Minibinder design against an HD domain-containing protein from Acidaminococcus

Target sequence: MDKLVLAYEVAKKFHEGQKDRAGKPYINHVKFVSDQVLPLGEEYALVGMLHDTLEDTAMDRGTLEQLFGKTVADAVALLTHDKKVPYLDYVRQIKESGNPYAIAVKKADLRNNMDLTRLPEVTEKDRERVEKYRKAYGILSEA

Starting binder: SEVERLAAEMIRLFDRIDEAEEEYREAKRRGSPSVPAAERILERLREELREIIDRLAEAQRRRQ

Computed backbone of the complex, before any changes:
């Protein structure tokens, strides 16, 4: 069995019942992010598949490390937003970490989240969020 | 802990599925009459994996 198939089954179970902003099963979002980074390598795709498990589910870092190794667990931890930290400071922490897995996955995540065509209706809150995401993408794209 | 034990069981089961997939592919290459039995074993192991994932998710929620 491919380790990415295991990651998909784990993510699907832990995100069970969760929806994205368009009302679709949340597993579709994480799989899309994983698919976007897969050309970079398997560990990129593993991080993409699991990237919200520490933030949005009962999964813990120790279990991620046991199942998928330290590289994956460390990158997912970097991608996990401590809500006490302002969002753009959290994104800058990812950039400054130099972690290529976390940076690539956050960029793919932001590209997907900035796509307003996914939404049934576009509100002023949606536009404000996209502007924030555009700033975050710029931070991650700095040389 | 229960979470650590379940994760270890998942890893062992994942390895067994790898082995069963190879045995299934070998049986198919040979045209063996054991192909249907190998397929049933593989399907059962995959179901066991989903069951362990369910138990892991439950155990993690109890930690919260």
């Amino acid at each position: 069995m491919d380790k990415l198939v295991l990651a998909y089954e784990v993510a699907k179970k832990f995100h069970e019942g969760q929806k994205d902003r368009a009302g679709k099963p949340y597993i579709n979002h994480v799989k899309f992010v994983s698919d976007q980074v897969l050309p970079l390598g398997e560990e990129y795709a593993l991080v993409g598949m699991l990237h919200d498990t520490l933030e949005d589910t009962a999964m813990d870092r120790g279990t991620l490390e046991q199942l998928f190794g330290k590289t994956v667990a460390d990158a997912v931890a970097l991608l996990t937003h401590d809500k006490k930290v302002p969002y753009l400071d959290y994104v800058r922490q990812i950039k400054e970490s130099g972690n290529p897995y976390a940076i690539a996955v956050k960029k793919a995540d932001l590209r997907n989240n900035m796509d307003l065509t996914r939404l049934p209706e576009v509100t002023e809150k949606d536009r404000e969020r996209v502007e924030k995401y555009r700033k975050a993408y710029g931070i991650l794209s700095e040389a | 802990s229960e979470v650590e034990r379940l994760a270890a069981e998942m890893i062992r089961l994942f390895d067994r599925i790898d082995e069963a997939e190879e045995e299934y592919r070998e049986a198919k290459r040979r045209g063996s009459p054991s192909v249907p039995a190998a397929e049933r074993i593989l399907e059962r192991l995959r179901e066991e994996l989903r069951e362990i994932i369910d138990r892991l998710a439950e155990a993690q929620r109890r930690r919260q």

All structures and effects here are computed rather than measured, with each effect judged by comparing predicted interfaces.

1. The first round tests M10L/R16A in the binder's first helix. M10 packs on target L67, while R16 has no steady target contact. As long as M10L/R16A is included, the binder is predicted to outbind the starting design. L10 keeps target L67 and adds target L6, so branched leucine may fit this hydrophobic patch better, though neither mutation is tested alone. Both carry forward.

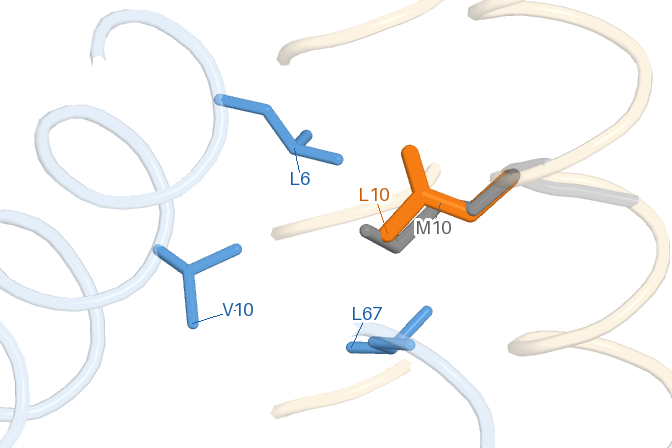
M10L with target L6, V10 and L67; close-ups show the old side chain in gray, the new in orange and target residues in blue. Each close-up shows one of several predicted models, with close polar atoms joined by dashes; the description keeps to bonds found in a majority of the models.

2. Next is E4N/F14I/R50K/L56I. Binder E4 makes a backbone hydrogen bond to target Q66, and R50 grazes target E9. Binder F14 covers target M1, D2, K3 and L6, while L56 rests on target F14 and T63. As a result of these mutations, predicted affinity decreases sharply. I14 keeps only target M1 and L6, and N4 and I56 hardly reach their partners. Thinner packing on both helices is a likely cause.

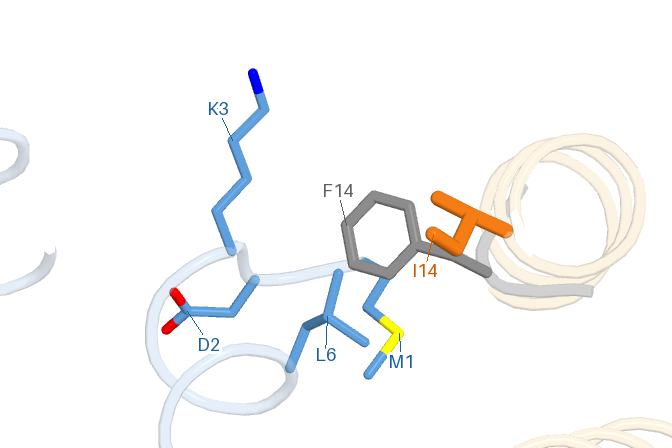
F14I with target M1, D2, K3 and L6.

3. F14R/E21Q/L56V/A57M revisits binder F14 and L56. It also changes E21, which packs on target M1 and hydrogen-bonds to its backbone, and A57, which lies against target K13 and F14. In this variant, predicted recognition is much poorer than in the best design so far. M57 keeps its contacts, but R14 and Q21 let go of target M1, and V56 falls short. Losing hold of the target's N-terminus may contribute.

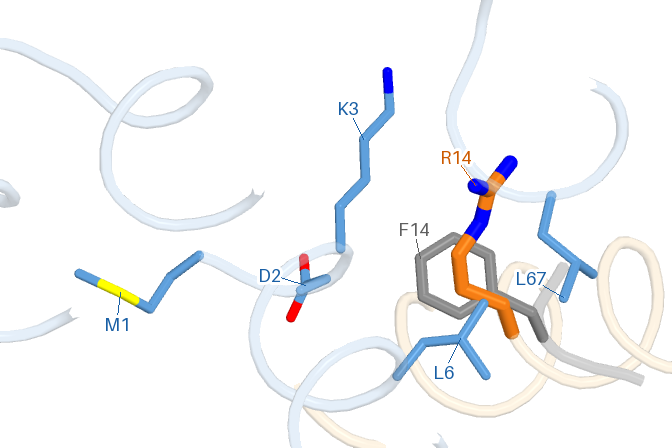
F14R with target M1, D2, K3, L6 and L67.

4. In I11L/D18Q/I53A/D54N, binder I11 starts against target Q66 and L67, and D18 bonds to the target M1 backbone. I53 packs on target E9, V10 and K13, and D54 forms a salt bridge with that lysine. Introduced together, these mutations are a large predicted setback. L11 keeps its partners, but Q18 loses the hydrogen bond, A53 leaves target V10, and neutral N54 cannot pair charges. The lost bulk and salt bridge plausibly both matter.

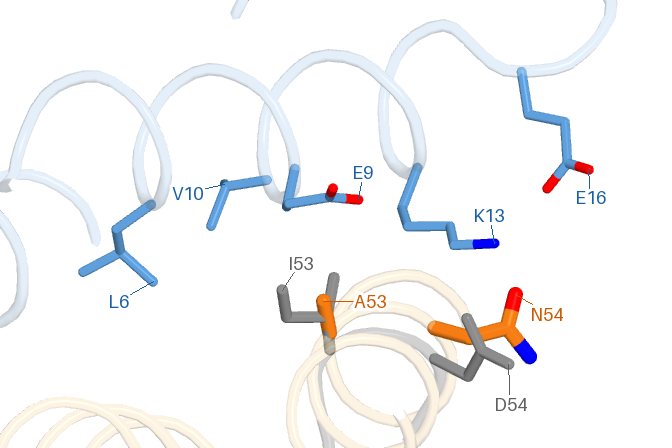
I53A/D54N with target L6, E9, V10, K13 and E16.

5. F14H/L49A/R50K/Q60A changes binder F14 and R50 again, along with L49, which packs on target M1 and L6. Binder Q60 touches target F14 and A58 and hydrogen-bonds to target T63. Binding under this set is predicted to be impaired. H14 gains a hydrogen bond to the target M1 backbone, A60 keeps its packing without the bond, and A49 barely reaches the target. The shortened side chain at 49 may leave a hydrophobic gap.

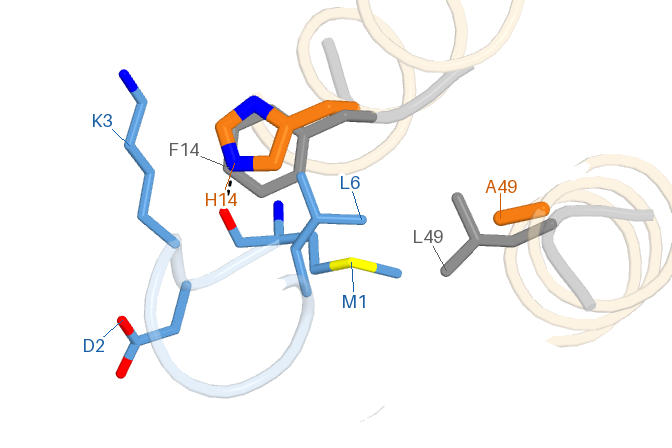
F14H/L49A with target M1, D2, K3 and L6.

6. This round tests D18V/R25H/R50Q/Q60A. Binder D18 and Q60 hydrogen-bond to target M1 and T63 respectively, R50 skims target E9, and R25 has no steady contact. With these mutations included, the binder is expected to outbind the best design so far. Both old hydrogen bonds go, but Q50 bonds to target E9, and binder R61 and R63 bond to the backbones of target K13 and A58. These gains may outweigh the losses, though no single mutation can be credited. All four carry forward.

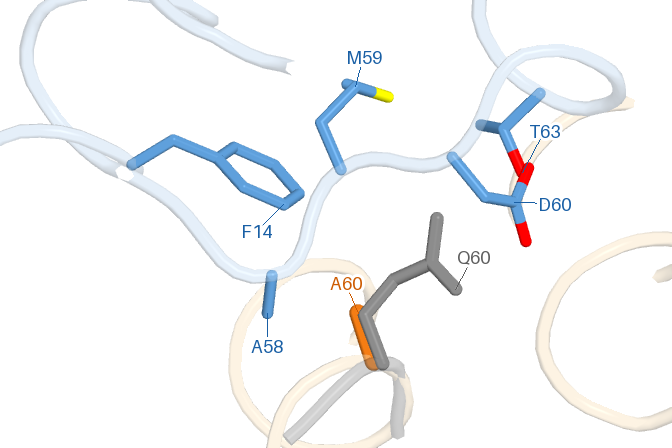
Q60A with target F14, A58, M59, D60 and T63.

7. L13V/F14H pairs binder L13, which has no steady contact, with the ring covering target M1, D2, K3 and L6. After these mutations, predicted affinity holds. H14 packs on target M1 and L6 and bonds to the M1 backbone, perhaps offsetting its smaller footprint. This suggests histidine alone does not explain round 5. The round 6 design stays.

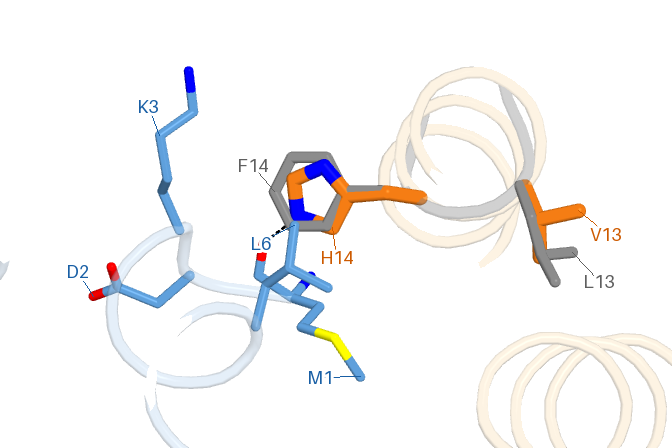
F14H/L13V with target M1, D2, K3 and L6.

8. E4R/I53M changes the binder residue whose backbone bonds to target Q66 and the one lying on target E9, V10 and K13. In this variant, modelled recognition is poorer than in the best design so far. Both new residues keep those contacts, although binder L10 slips off target L67 and D54 loses its packing on target K13. Flexible methionine may seat the helix less well, but the contacts do not settle the cause.

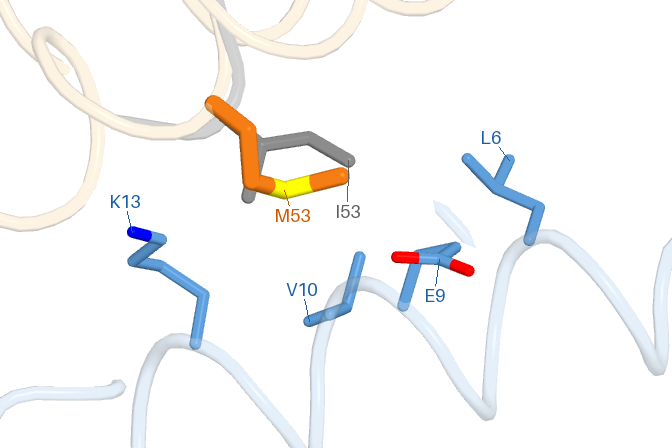
I53M with target L6, E9, V10 and K13.

9. V3I/A57V enlarges binder V3, on target T63, and A57, on target K13 and F14. Introduced into this binder, the pair is a neutral change for predicted binding. Both residues keep their partners, while binder R61 loses its bond to the target K13 backbone. There appears to be room for slightly larger nonpolar groups, but neither mutation is kept.

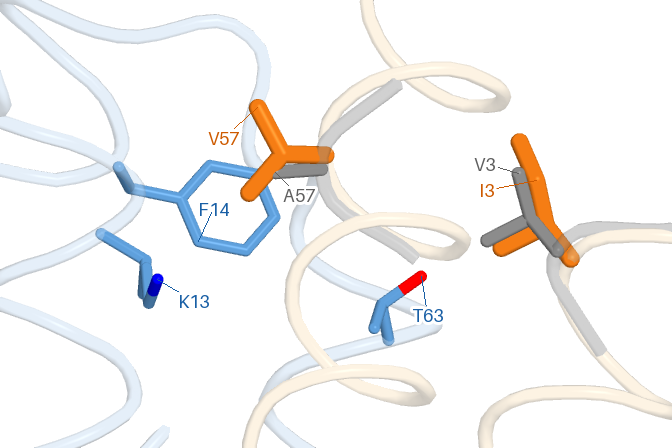
A57V/V3I with target K13, F14 and T63.

10. In A7K/R61G, binder A7 starts against target Q66 and L67, while R61 packs on target A58 and bonds to the target K13 backbone. Binding under A7K/R61G is predicted to be severely impaired. The model finds no reliable docked arrangement, so new contacts cannot be read. Lysine may crowd the space around position 7, and glycine may loosen the second helix.

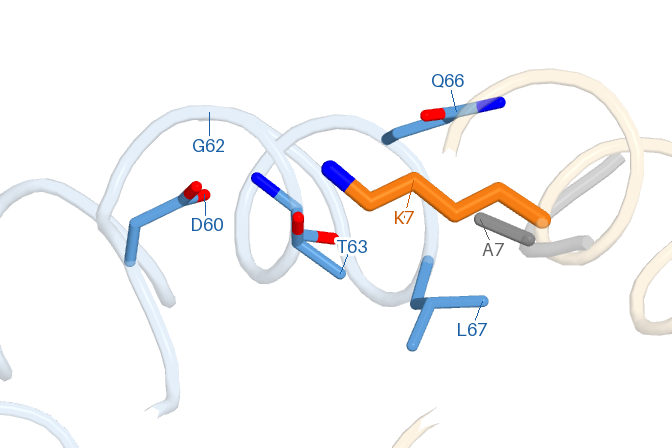
A7K, laid onto the earlier design's pose, with target D60, G62, T63, Q66 and L67.

11. V3L/L10F/A60D/R61L replaces binder V3, on target T63, and L10, on target L6 and L67. It also replaces binder A60, on target F14 and A58, and its neighbour R61. As long as this set is included, the binder is expected to fall far short of the best design so far. Its placement is again uncertain. Possible causes are excess bulk at 10 and an acid facing nonpolar surface near target D60.

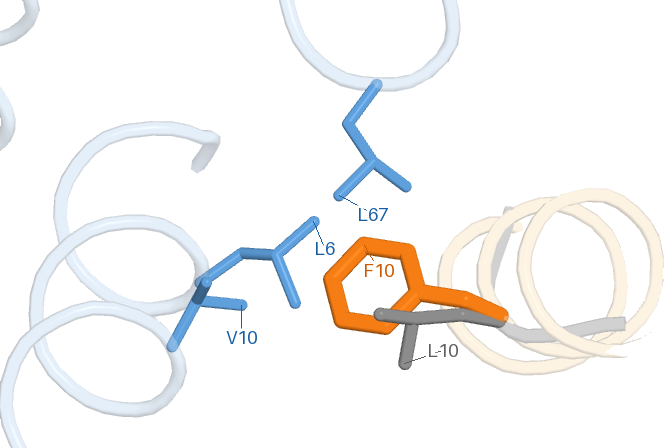
L10F, laid onto the earlier design's pose, with target L6, V10 and L67.

12. I53M/A57E/R61L/Q64I runs along the binder's second helix and tail. Binder I53, A57 and R61 all contact target K13, and Q64 touches target A58. As a result of these mutations, computed affinity drops steeply. M53 keeps its partners, L61 loses the backbone bond, and I64 has no steady contact. E57 sits close to target E16, where charge repulsion may add to the cost.

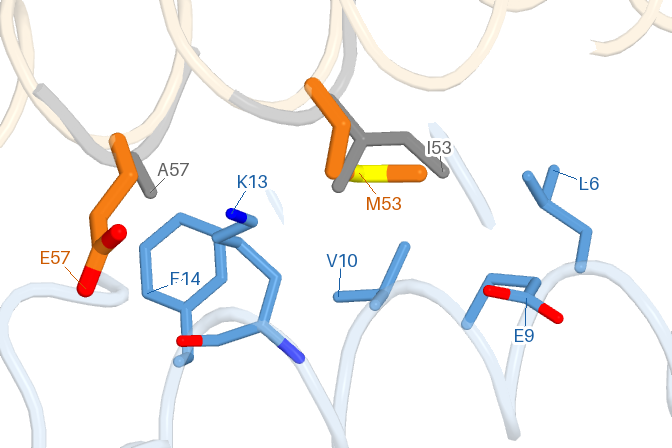
I53M/A57E with target L6, E9, V10, K13 and F14.

13. E4K/A7S/I53K/L56I changes binder E4 and A7 beside target Q66, I53 over target V10, and L56 on target F14. In this variant, predicted recognition is far poorer than in the best design so far. No dependable pose emerges. One plausible problem is K53, which would bring a positive charge onto nonpolar target V10 and next to target K13.

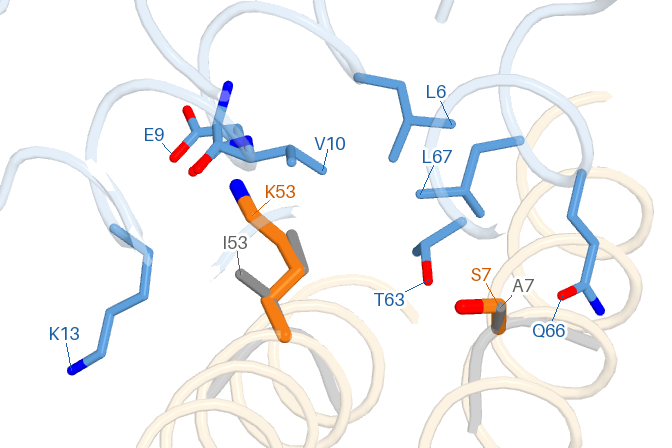
I53K/A7S, laid onto the earlier design's pose, with target L6, E9, V10, K13, T63, Q66 and L67.

14. E21V/R61W replaces binder residues that hydrogen-bond to the backbones of target M1 and K13 respectively. Introduced together, the mutations are a major setback for predicted binding. W61 packs on target T57 and A58, but both bonds vanish, as does that of binder Q50 to target E9. V21 scarcely meets target M1, and the added packing seems unable to compensate.

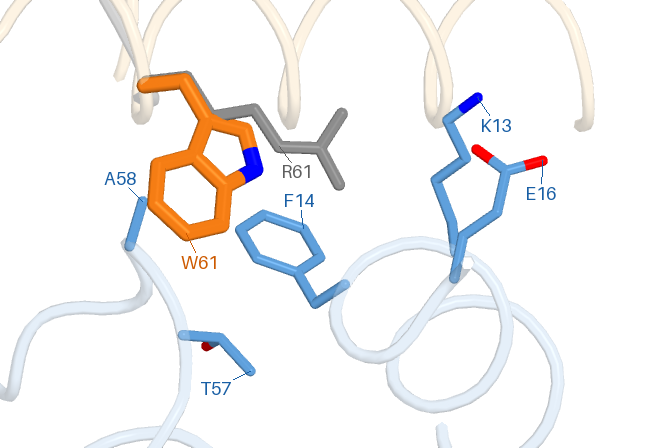
R61W with target K13, F14, E16, T57 and A58.

15. E4T/D54E/A57S/R61G alters binder E4, bonded to target Q66, and D54, A57 and R61, which surround target K13. Binding under this set is predicted to be strongly impaired. T4 and S57 keep their contacts, while G61 withdraws and E54 loses the salt bridge despite retaining the charge. Side-chain length may therefore matter at 54.

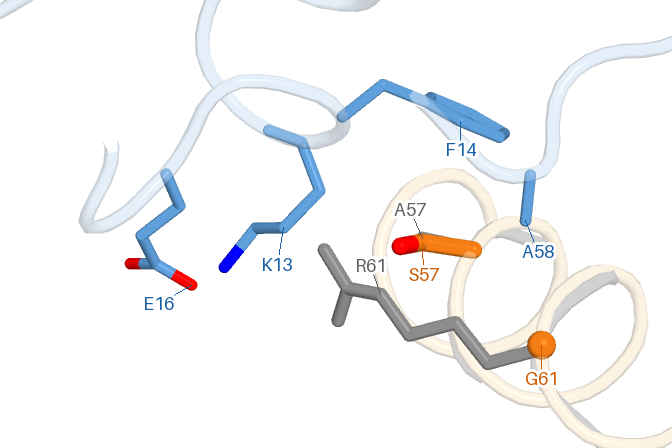
A57S/R61G with target K13, F14, E16 and A58.

16. E21R/A57G changes the binder's hydrogen-bonding partner for target M1 and its methyl group against target K13 and F14. With this pair included, the binder is predicted to underperform the best design so far by a wide margin. Both new residues make only faint contact. Arginine likely suits the target's positive N-terminus poorly, and glycine removes packing and may destabilize the helix.

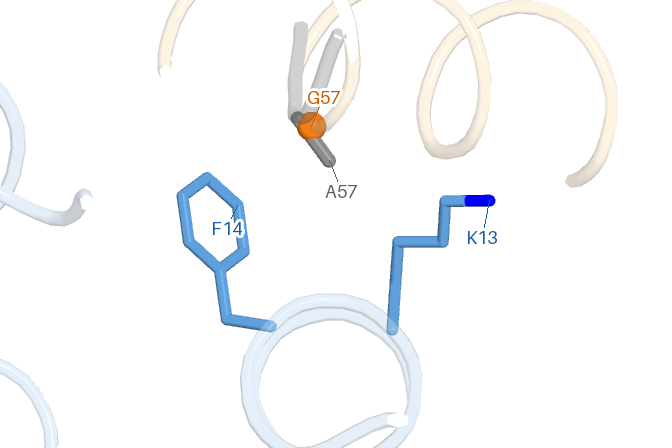
A57G with target K13 and F14.

17. E4Q/A7V/F14Y/R61Q revisits binder E4 and A7 by target Q66, binder F14 over the target's N-terminus, and R61 by target K13 and A58. After these mutations, predicted affinity holds. V7 adds target T63, and Y14 hydrogen-bonds to the backbones of target M1 and K3. These gains may balance the bonds lost at 4 and 61, neither of which appears indispensable. The variant is not kept.

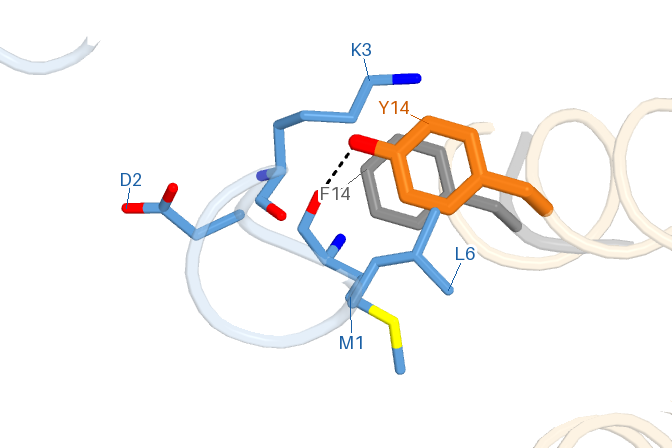
F14Y with target M1, D2, K3 and L6.

The best design overall comes from round 6 and carries M10L/R16A/D18V/R25H/R50Q/Q60A. It is predicted to bind better than the start, with a confidently modelled interface.

Final binder: SEVERLAAELIRLFDAIVEAEEEYHEAKRRGSPSVPAAERILERLREELQEIIDRLAEAARRRQ

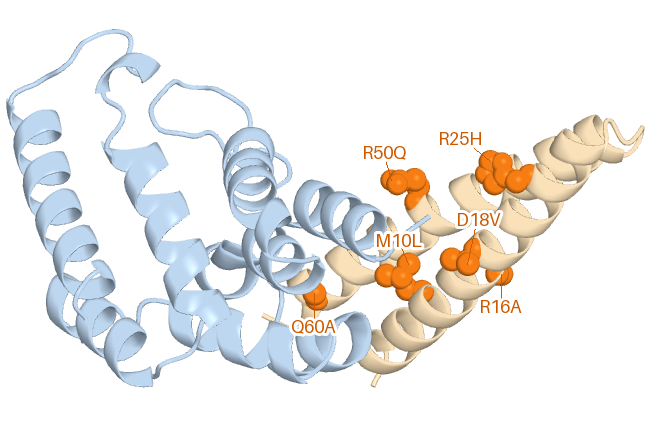
The final complex, with the target in pale blue, the binder in pale orange and side chains that differ from the start as orange spheres.

The predictions favor two helices with closely fitted nonpolar contacts and polar anchors at the edges, although grouped mutations leave individual preferences tentative. On the binder's first helix, they favor small nonpolar A7 (or valine), with L10 and I11 against target L67 and its surroundings. Position 14 suits an aromatic ring over target M1 and L6, whether phenylalanine, histidine or tyrosine. E21 appears to anchor target M1, and every variant replacing it fares much worse.

On the binder's second helix, the predictions favor L49 against target M1, I53 over target V10, L56 against target F14, and alanine or valine at 57. Binder D54 pairs with target K13, and R63 with target D60. Q50, A60 and R61 complete the favored arrangement, though variants without the hydrogen bonds at 50 or 61 can perform comparably.

The changes to avoid, each seen only alongside others, are charges at binder positions 7, 53, 57 and 60, extra bulk at 10, non-aromatic residues at 14, alanine at 49 or 53, beta-branched residues at 56, and glycine in the second helix.